The target is a DUF1273 domain-containing protein from Eubacteriales.

Target sequence: MLIMCERGLIQEMPDINKDKTCCFFGHRKIEETPELKTALVDVIEDLIINKDIDTFLFGSKSQFDDLCYDAVSELKNEHPEIKRIYVRAENEYIDGEGSRAYREGLYELYEDTYFPEHVSGAGKASYVERNQEMINHSKFCVVYYDENYLPPRRKNSRRDLFDYQPKSGTAVAYDYAVKKKKEIINIYKIC

Starting binder sequence: MEGVTFEEIRLFYRALYIYQDDRFEMDKEAMSEELKEYGVPEENIQILFDTYEKELKEYLAKQ

Predicted complex (target, then binder):
């Protein structure tokens, strides 16, 4: 598994200029509204024009990630130098027909894609590590994060004695971005 | 994976991101409903699950 990752996908990491790069992450499910879409396009356009951002990192697979891809792609029509880079974590250790088909298709939608060298690949932990990779290589994070969001509670949860909810993947990524002193634009608060 | 489009594969991997937990357990009913809402044919949904579950089983057996 590790040998395949080293030999095939990881060694072709693109040269990412952090100071010109923005990544996205957000809740797995969001409320899509015309106001959200408009605000997102406006924020991304400001980053391109006024903050000299030319590289955008994707990989969260959230609904928000799809909105961001659409917004960046629309603006790329007017700013063709923009690069869209897909940062992989999607269980690359499961080598099979489905995962290969997905990887091959990514090159039709993104200028580049890579699998980070240090993603452990341990189930969902790989998604956390992929988000940290994106944050590390970015100056700006455009996020959809509701600080009051609680993950869905499972029936018969043993945690009901403590009235405690686990952090969402978005909350984990947000806290990491704050720790790394990235410039965070939370689109949830603007709308 | 014959007849399955890239968009259908992408939507399937998005559903995994949403509905598969840290132990690789999947809420397949919720995943199927979401895929149907996006217009993925039921035949292709079954192909996607069959392919992924076989590959996952083989992966876990090697751990």

Every structure here is computed, and the effect of each substitution is inferred from predictions rather than measured.

We begin with the starting binder as our template. Y13->F together with K62->E is expected to weaken binding. The binder's Y13, in helix 1, rests against target K61, G98 and Y102 and hydrogen-bonds to the S99 backbone, while binder K62 has no lasting contact. The variant cannot be placed reliably. Losing the tyrosine hydroxyl may matter, but we cannot separate the two substitutions.

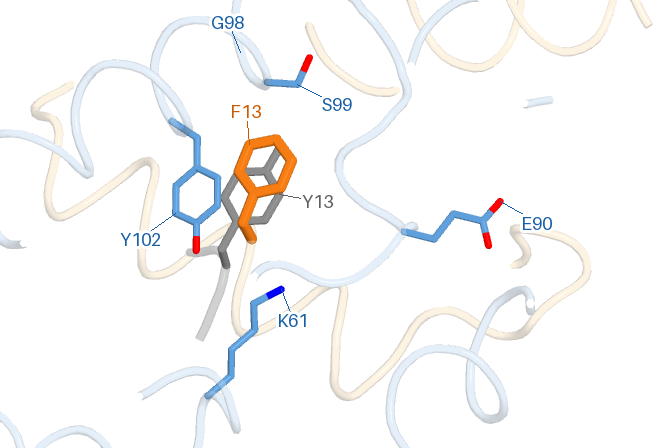
Y13->F near target K61, G98, S99 and Y102, with the old side chain gray, the new one orange and target residues blue. The close-ups each come from a single predicted structure, whose polar contacts are dashed; a bond that most other predictions lack is treated as absent in the text.

Once Q20->K and E55->Y are adopted, the binder is predicted to hold the target much more loosely. Its loop residue Q20 makes no regular contact, but E55, in helix 3, hydrogen-bonds to the backbone of target E97 and G98. A carboxylate suits exposed backbone amides, and a bulky ring probably cannot stand in, though the modelled arrangement is uncertain.

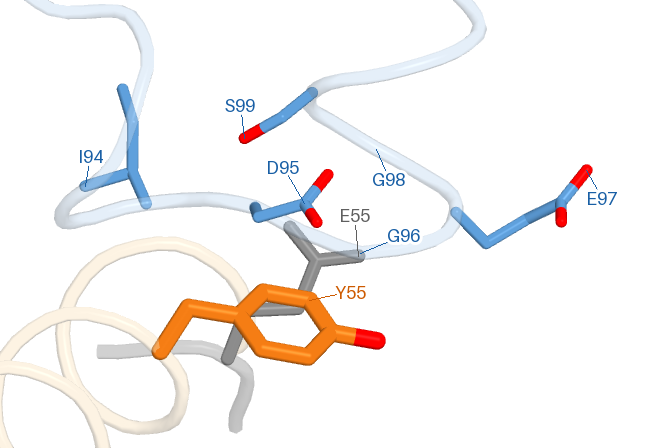
E55->Y beside target I94 through S99.

With F6->H and Y59->E, the modelled complex seems more loosely bound. The binder's F6 lies on target Y102, G105, L106 and L109, and its Y59 on target Y93 and I94. Both substitutions put more polar groups on largely greasy surfaces, a plausible cost, although no dependable structure emerges.

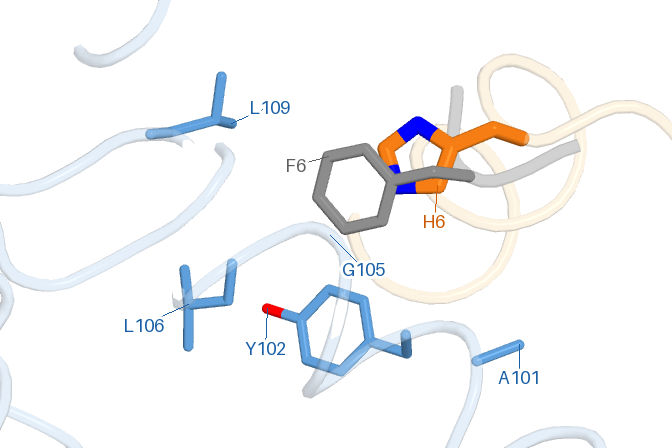
F6->H among target Y102, G105, L106 and L109.

Next we check R14->E with E34->R, and the prediction looks like a downgrade. In the template, binder R14 forms a salt bridge with target D66, and binder E34, in helix 2, with target K29. The variant's placement is unresolved, but each reversal would bring like charges together.

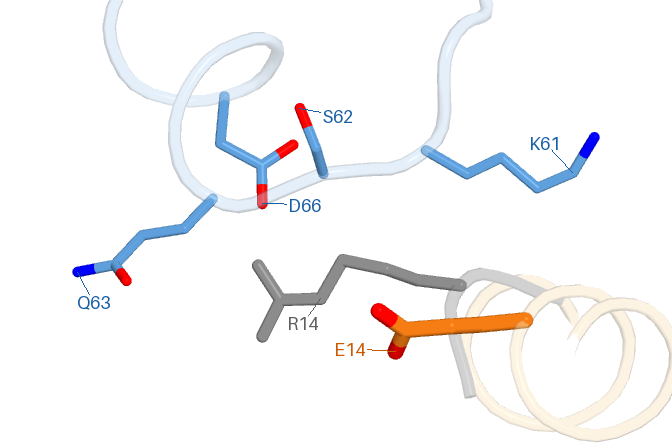
R14->E near target K61, S62, Q63 and D66.

E34->V plus E55->Q is expected to weaken binding. Valine cannot pair with target K29, and glutamine keeps the shape of E55 without the charge that favors backbone hydrogen bonds. Either could be responsible, and there is no trustworthy structure to consult.

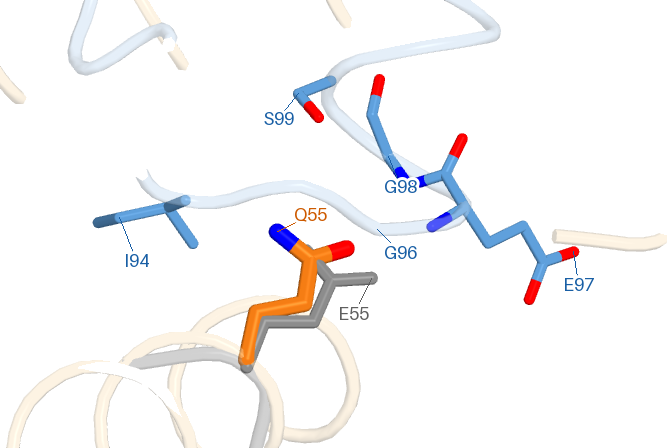
E55->Q, laid onto the template's pose, beside target I94 and G96 through S99.

Once R10->E is in place, the binder is predicted to bind more loosely. This helix 1 arginine pairs with target D66 and leans on Y102. We get no clear binding mode, but a lone substitution lets us blame the position, most likely because glutamate repels D66.

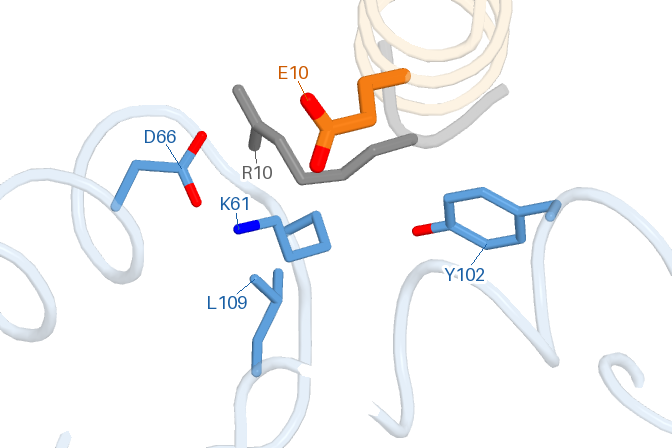
R10->E near target K61, D66, Y102 and L109.

With R10->K and L16->S, the computed complex again seems looser, and its geometry is uncertain. Lysine keeps the charge facing target D66 but lacks arginine's reach and flat hydrogen-bonding head. Binder L16 makes no consistent contact, yet serine could destabilize helix 1. None of these designs displaces the starting template.

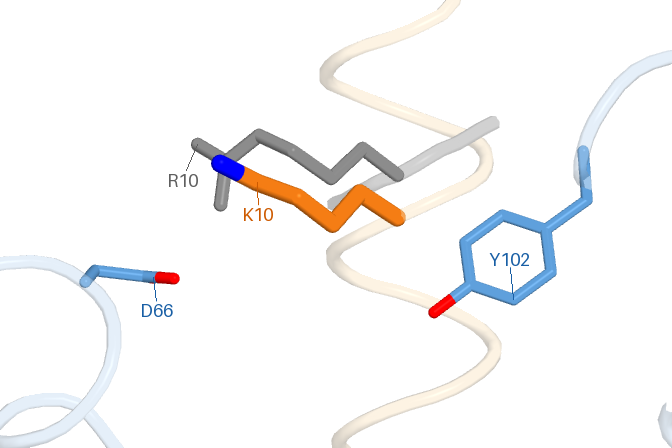
R10->K near target D66 and Y102.

We check E8->D with R23->N, and it looks like a large upgrade in predicted binding. Neither binder position, one in helix 1 and one in a loop, touches the target steadily before or after. Elsewhere, binder M1 gains contact with target G98, R14 with S62, and Y38 hydrogen-bonds to Q63. Meanwhile, binder R10 leaves target Y102, and Y13 loses its bond to the S99 backbone. The effect seems indirect, and the contacts don't reveal which substitution causes it. This design becomes the template.

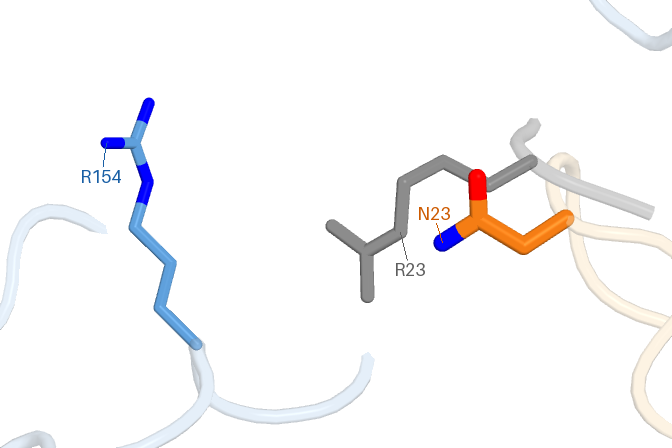
R23->N near target R154.

On this template, R10->S with L16->V is expected to weaken binding sharply. The binder's serine hydrogen-bonds to target K61, but the salt bridge to D66 is gone, and binder Y17 comes away from K61. V16, like the leucine, makes no lasting contact. The result fits a need for arginine at position 10, though valine, a poorer helix former, may contribute.

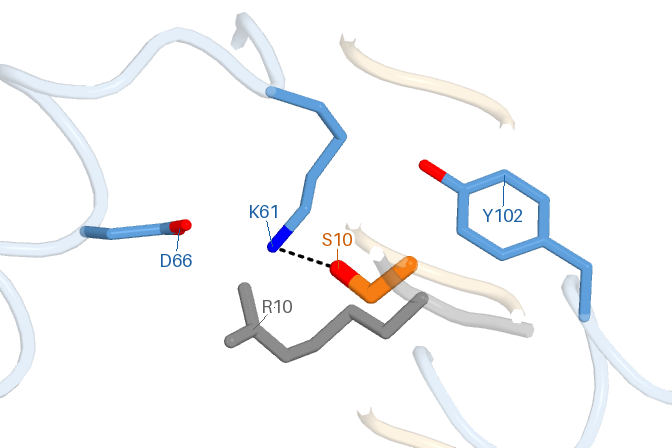
R10->S near target K61, D66 and Y102.

Once R14->K is adopted, the binder is predicted to bind far more loosely. Its arginine lies along target S62 and Q63 and pairs with D66, whereas the lysine only rests against K61. Binder Y38 also loses its bond to target Q63. Positive charge alone is apparently not enough here.

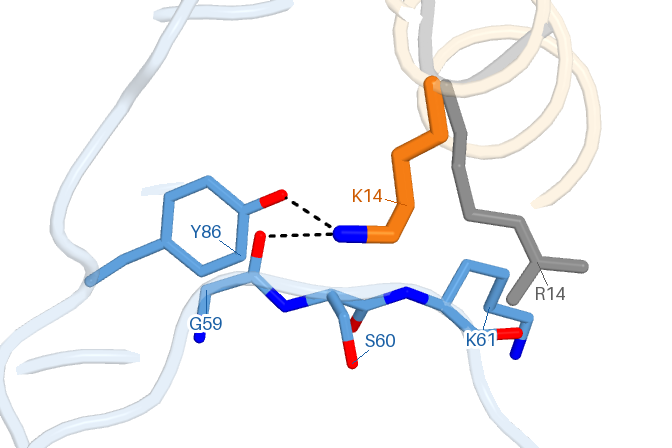
R14->K, with the old binder laid onto the new pose, near target G59, S60, K61 and Y86.

With Y13->E and T51->V, the modelled complex seems much more loosely bound. The binder's Y13 now hydrogen-bonds to target S99 itself and sits against Y102. Glutamate still touches Y102 but trades the S99 bond for a salt bridge with K61, and binder E55 loses its bonds to S99 too. Position 51 only grazes target G98 either way. I suspect the new salt bridge cannot repay the disruption around S99.

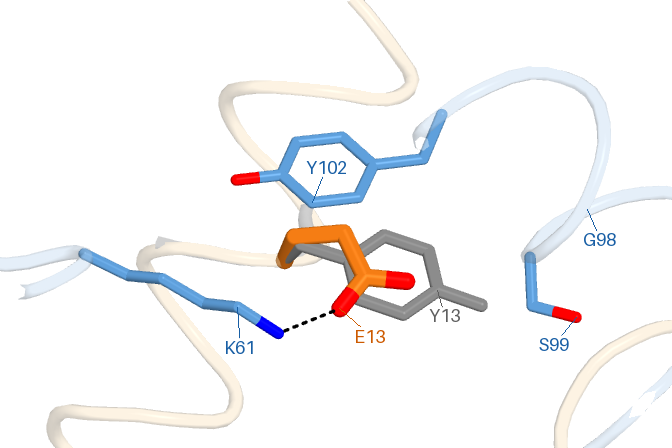
Y13->E near target K61, G98, S99 and Y102.

We check M1->N with E55->Y, and the prediction is a steep downgrade. At the binder's tip, M1 has a backbone hydrogen bond to target E97 and touches G98, which asparagine merely brushes. Y55 gives up the hydrogen bonds to target E97 through S99, turning to Y93 and the G121 backbone. The binder shifts, pulling its R14 off target S62 and Q63. This suggests that E55 holds the binder in register.

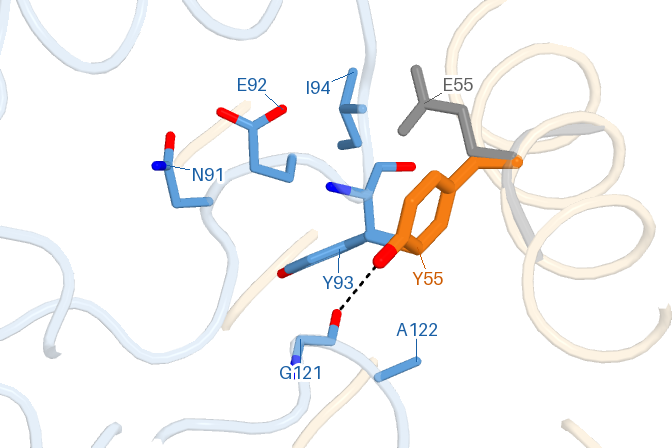
E55->Y, with the old binder laid onto the new pose, near target Y93, I94, G121 and A122.

Y38->L is expected to leave binding about as it is. The helix 2 tyrosine hydrogen-bonds to target Q63, and leucine makes no persistent contact. That bond therefore seems dispensable, and is unlikely to explain the gain from E8->D and R23->N. We keep the template.

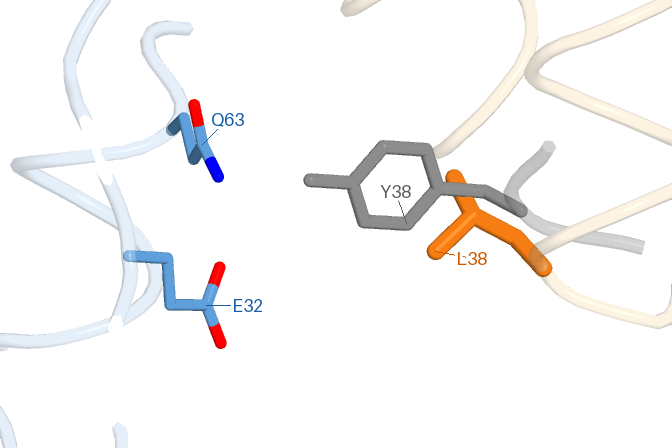
Y38->L near target E32 and Q63.

Once R14->E is adopted by itself, the binder is predicted to bind much more loosely, with no well-defined position on the target. Glutamate would face target D66 with the same charge. This time we can assign the loss to position 14 alone.

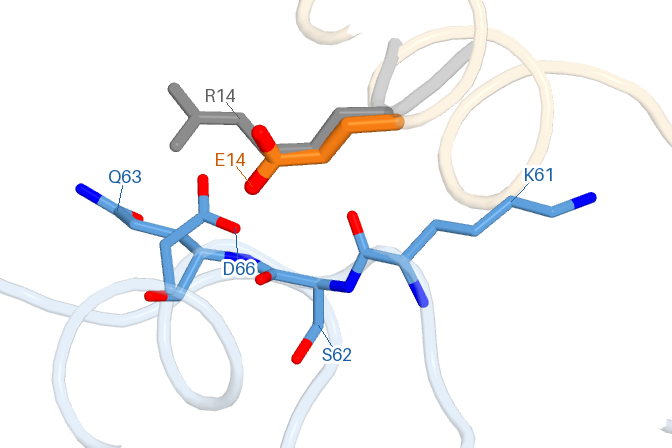
R14->E, laid onto the template's pose, near target K61, S62, Q63 and D66.

With L16->E and D22->E, the computed complex seems more loosely bound. Binder E16 gains a salt bridge to target K61. But loop residue D22 sits against target K124, and the longer glutamate only skims K124 and R154. Binder M1 also loses its bond to target E97. Again, pairing with K61 does not secure a net gain.

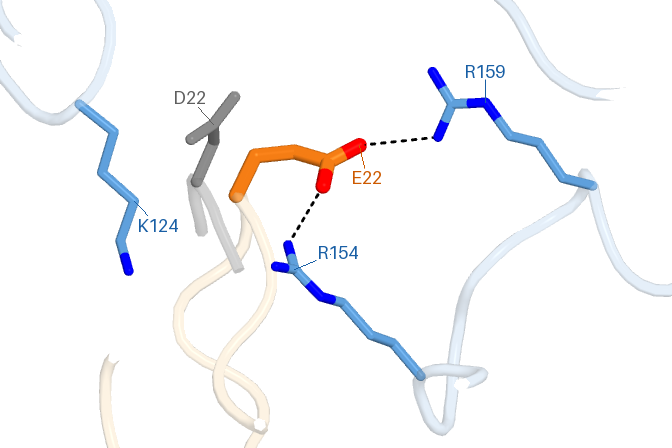
D22->E near target K124, R154 and R159.

We check R14->K with E55->F, and it looks like a large predicted downgrade. Here the lysine does pair with target D66, and bonds to the K61 backbone. Phenylalanine, however, cannot hydrogen-bond to target E97 through S99 and moves onto Y93. The binder shifts, and its Y17 leaves target S60 and S62. The drift resembles that with Y55, though R14->K is costly even alone.

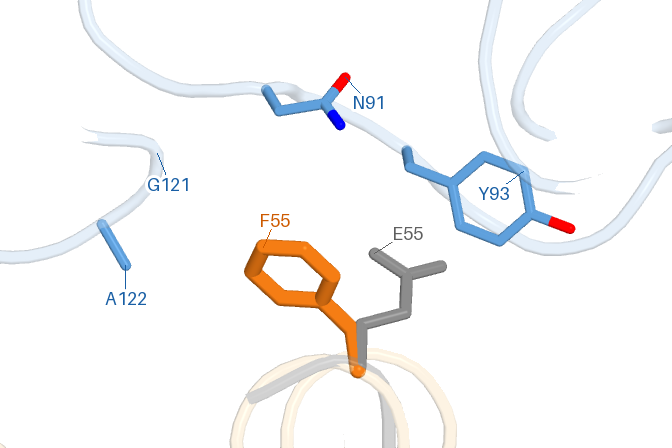
E55->F, with the old binder laid onto the new pose, near target N91, Y93, G121 and A122.

I9->L is expected to improve binding. In binder helix 1, isoleucine touches target Y102, while leucine reaches both Y102 and A101. Branching farther from the backbone probably fits this surface better, and leucine also favors helices. Binder M1 now rests against target E97 instead of hydrogen-bonding to it. We carry this substitution forward.

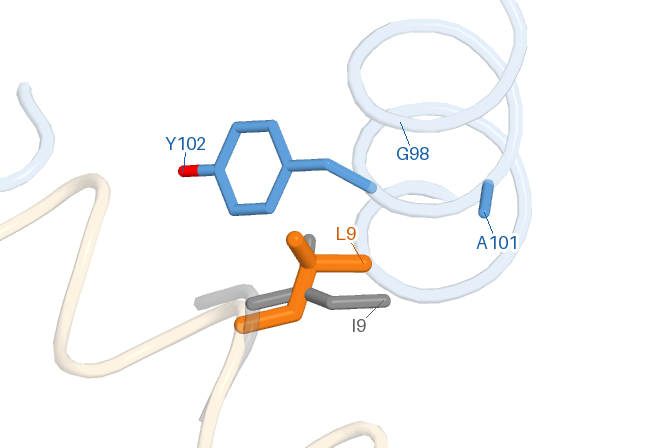
I9->L near target G98, A101 and Y102.

That gives us the best design overall, with E8->D, I9->L and R23->N. It is predicted to bind far better than the start, through a confidently modelled interface.

Final binder sequence: MEGVTFEDLRLFYRALYIYQDDNFEMDKEAMSEELKEYGVPEENIQILFDTYEKELKEYLAKQ

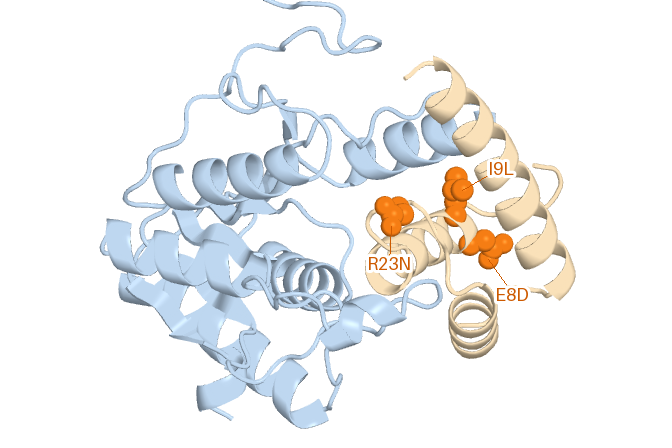
The whole final complex, with the target pale blue, the binder pale orange and the side chains that differ from the start as orange spheres.

So what does this target want? The predictions favor binder F6, L9 and Y13 covering the helix around target Y102, with leucine preferred to isoleucine at 9. They favor arginines at 10 and 14 facing target D66, with R14 also reaching E32 in the final model, and glutamate at 55 hydrogen-bonding to target E97 through S99.

Around that core, binder Y17 covers target S60 through S62, Y52 and Y59 meet I94, and D22 and E34 pair with K124 and K29, although none of these is tested alone. The predictions also favor D8 and N23 as a pair, without direct contact, and tolerate leucine at 38.

They argue against acids at 10 or 14, lysine at 14 and, from paired substitutions only, aromatic rings at 55 or giving up existing contacts for a salt bridge to target K61.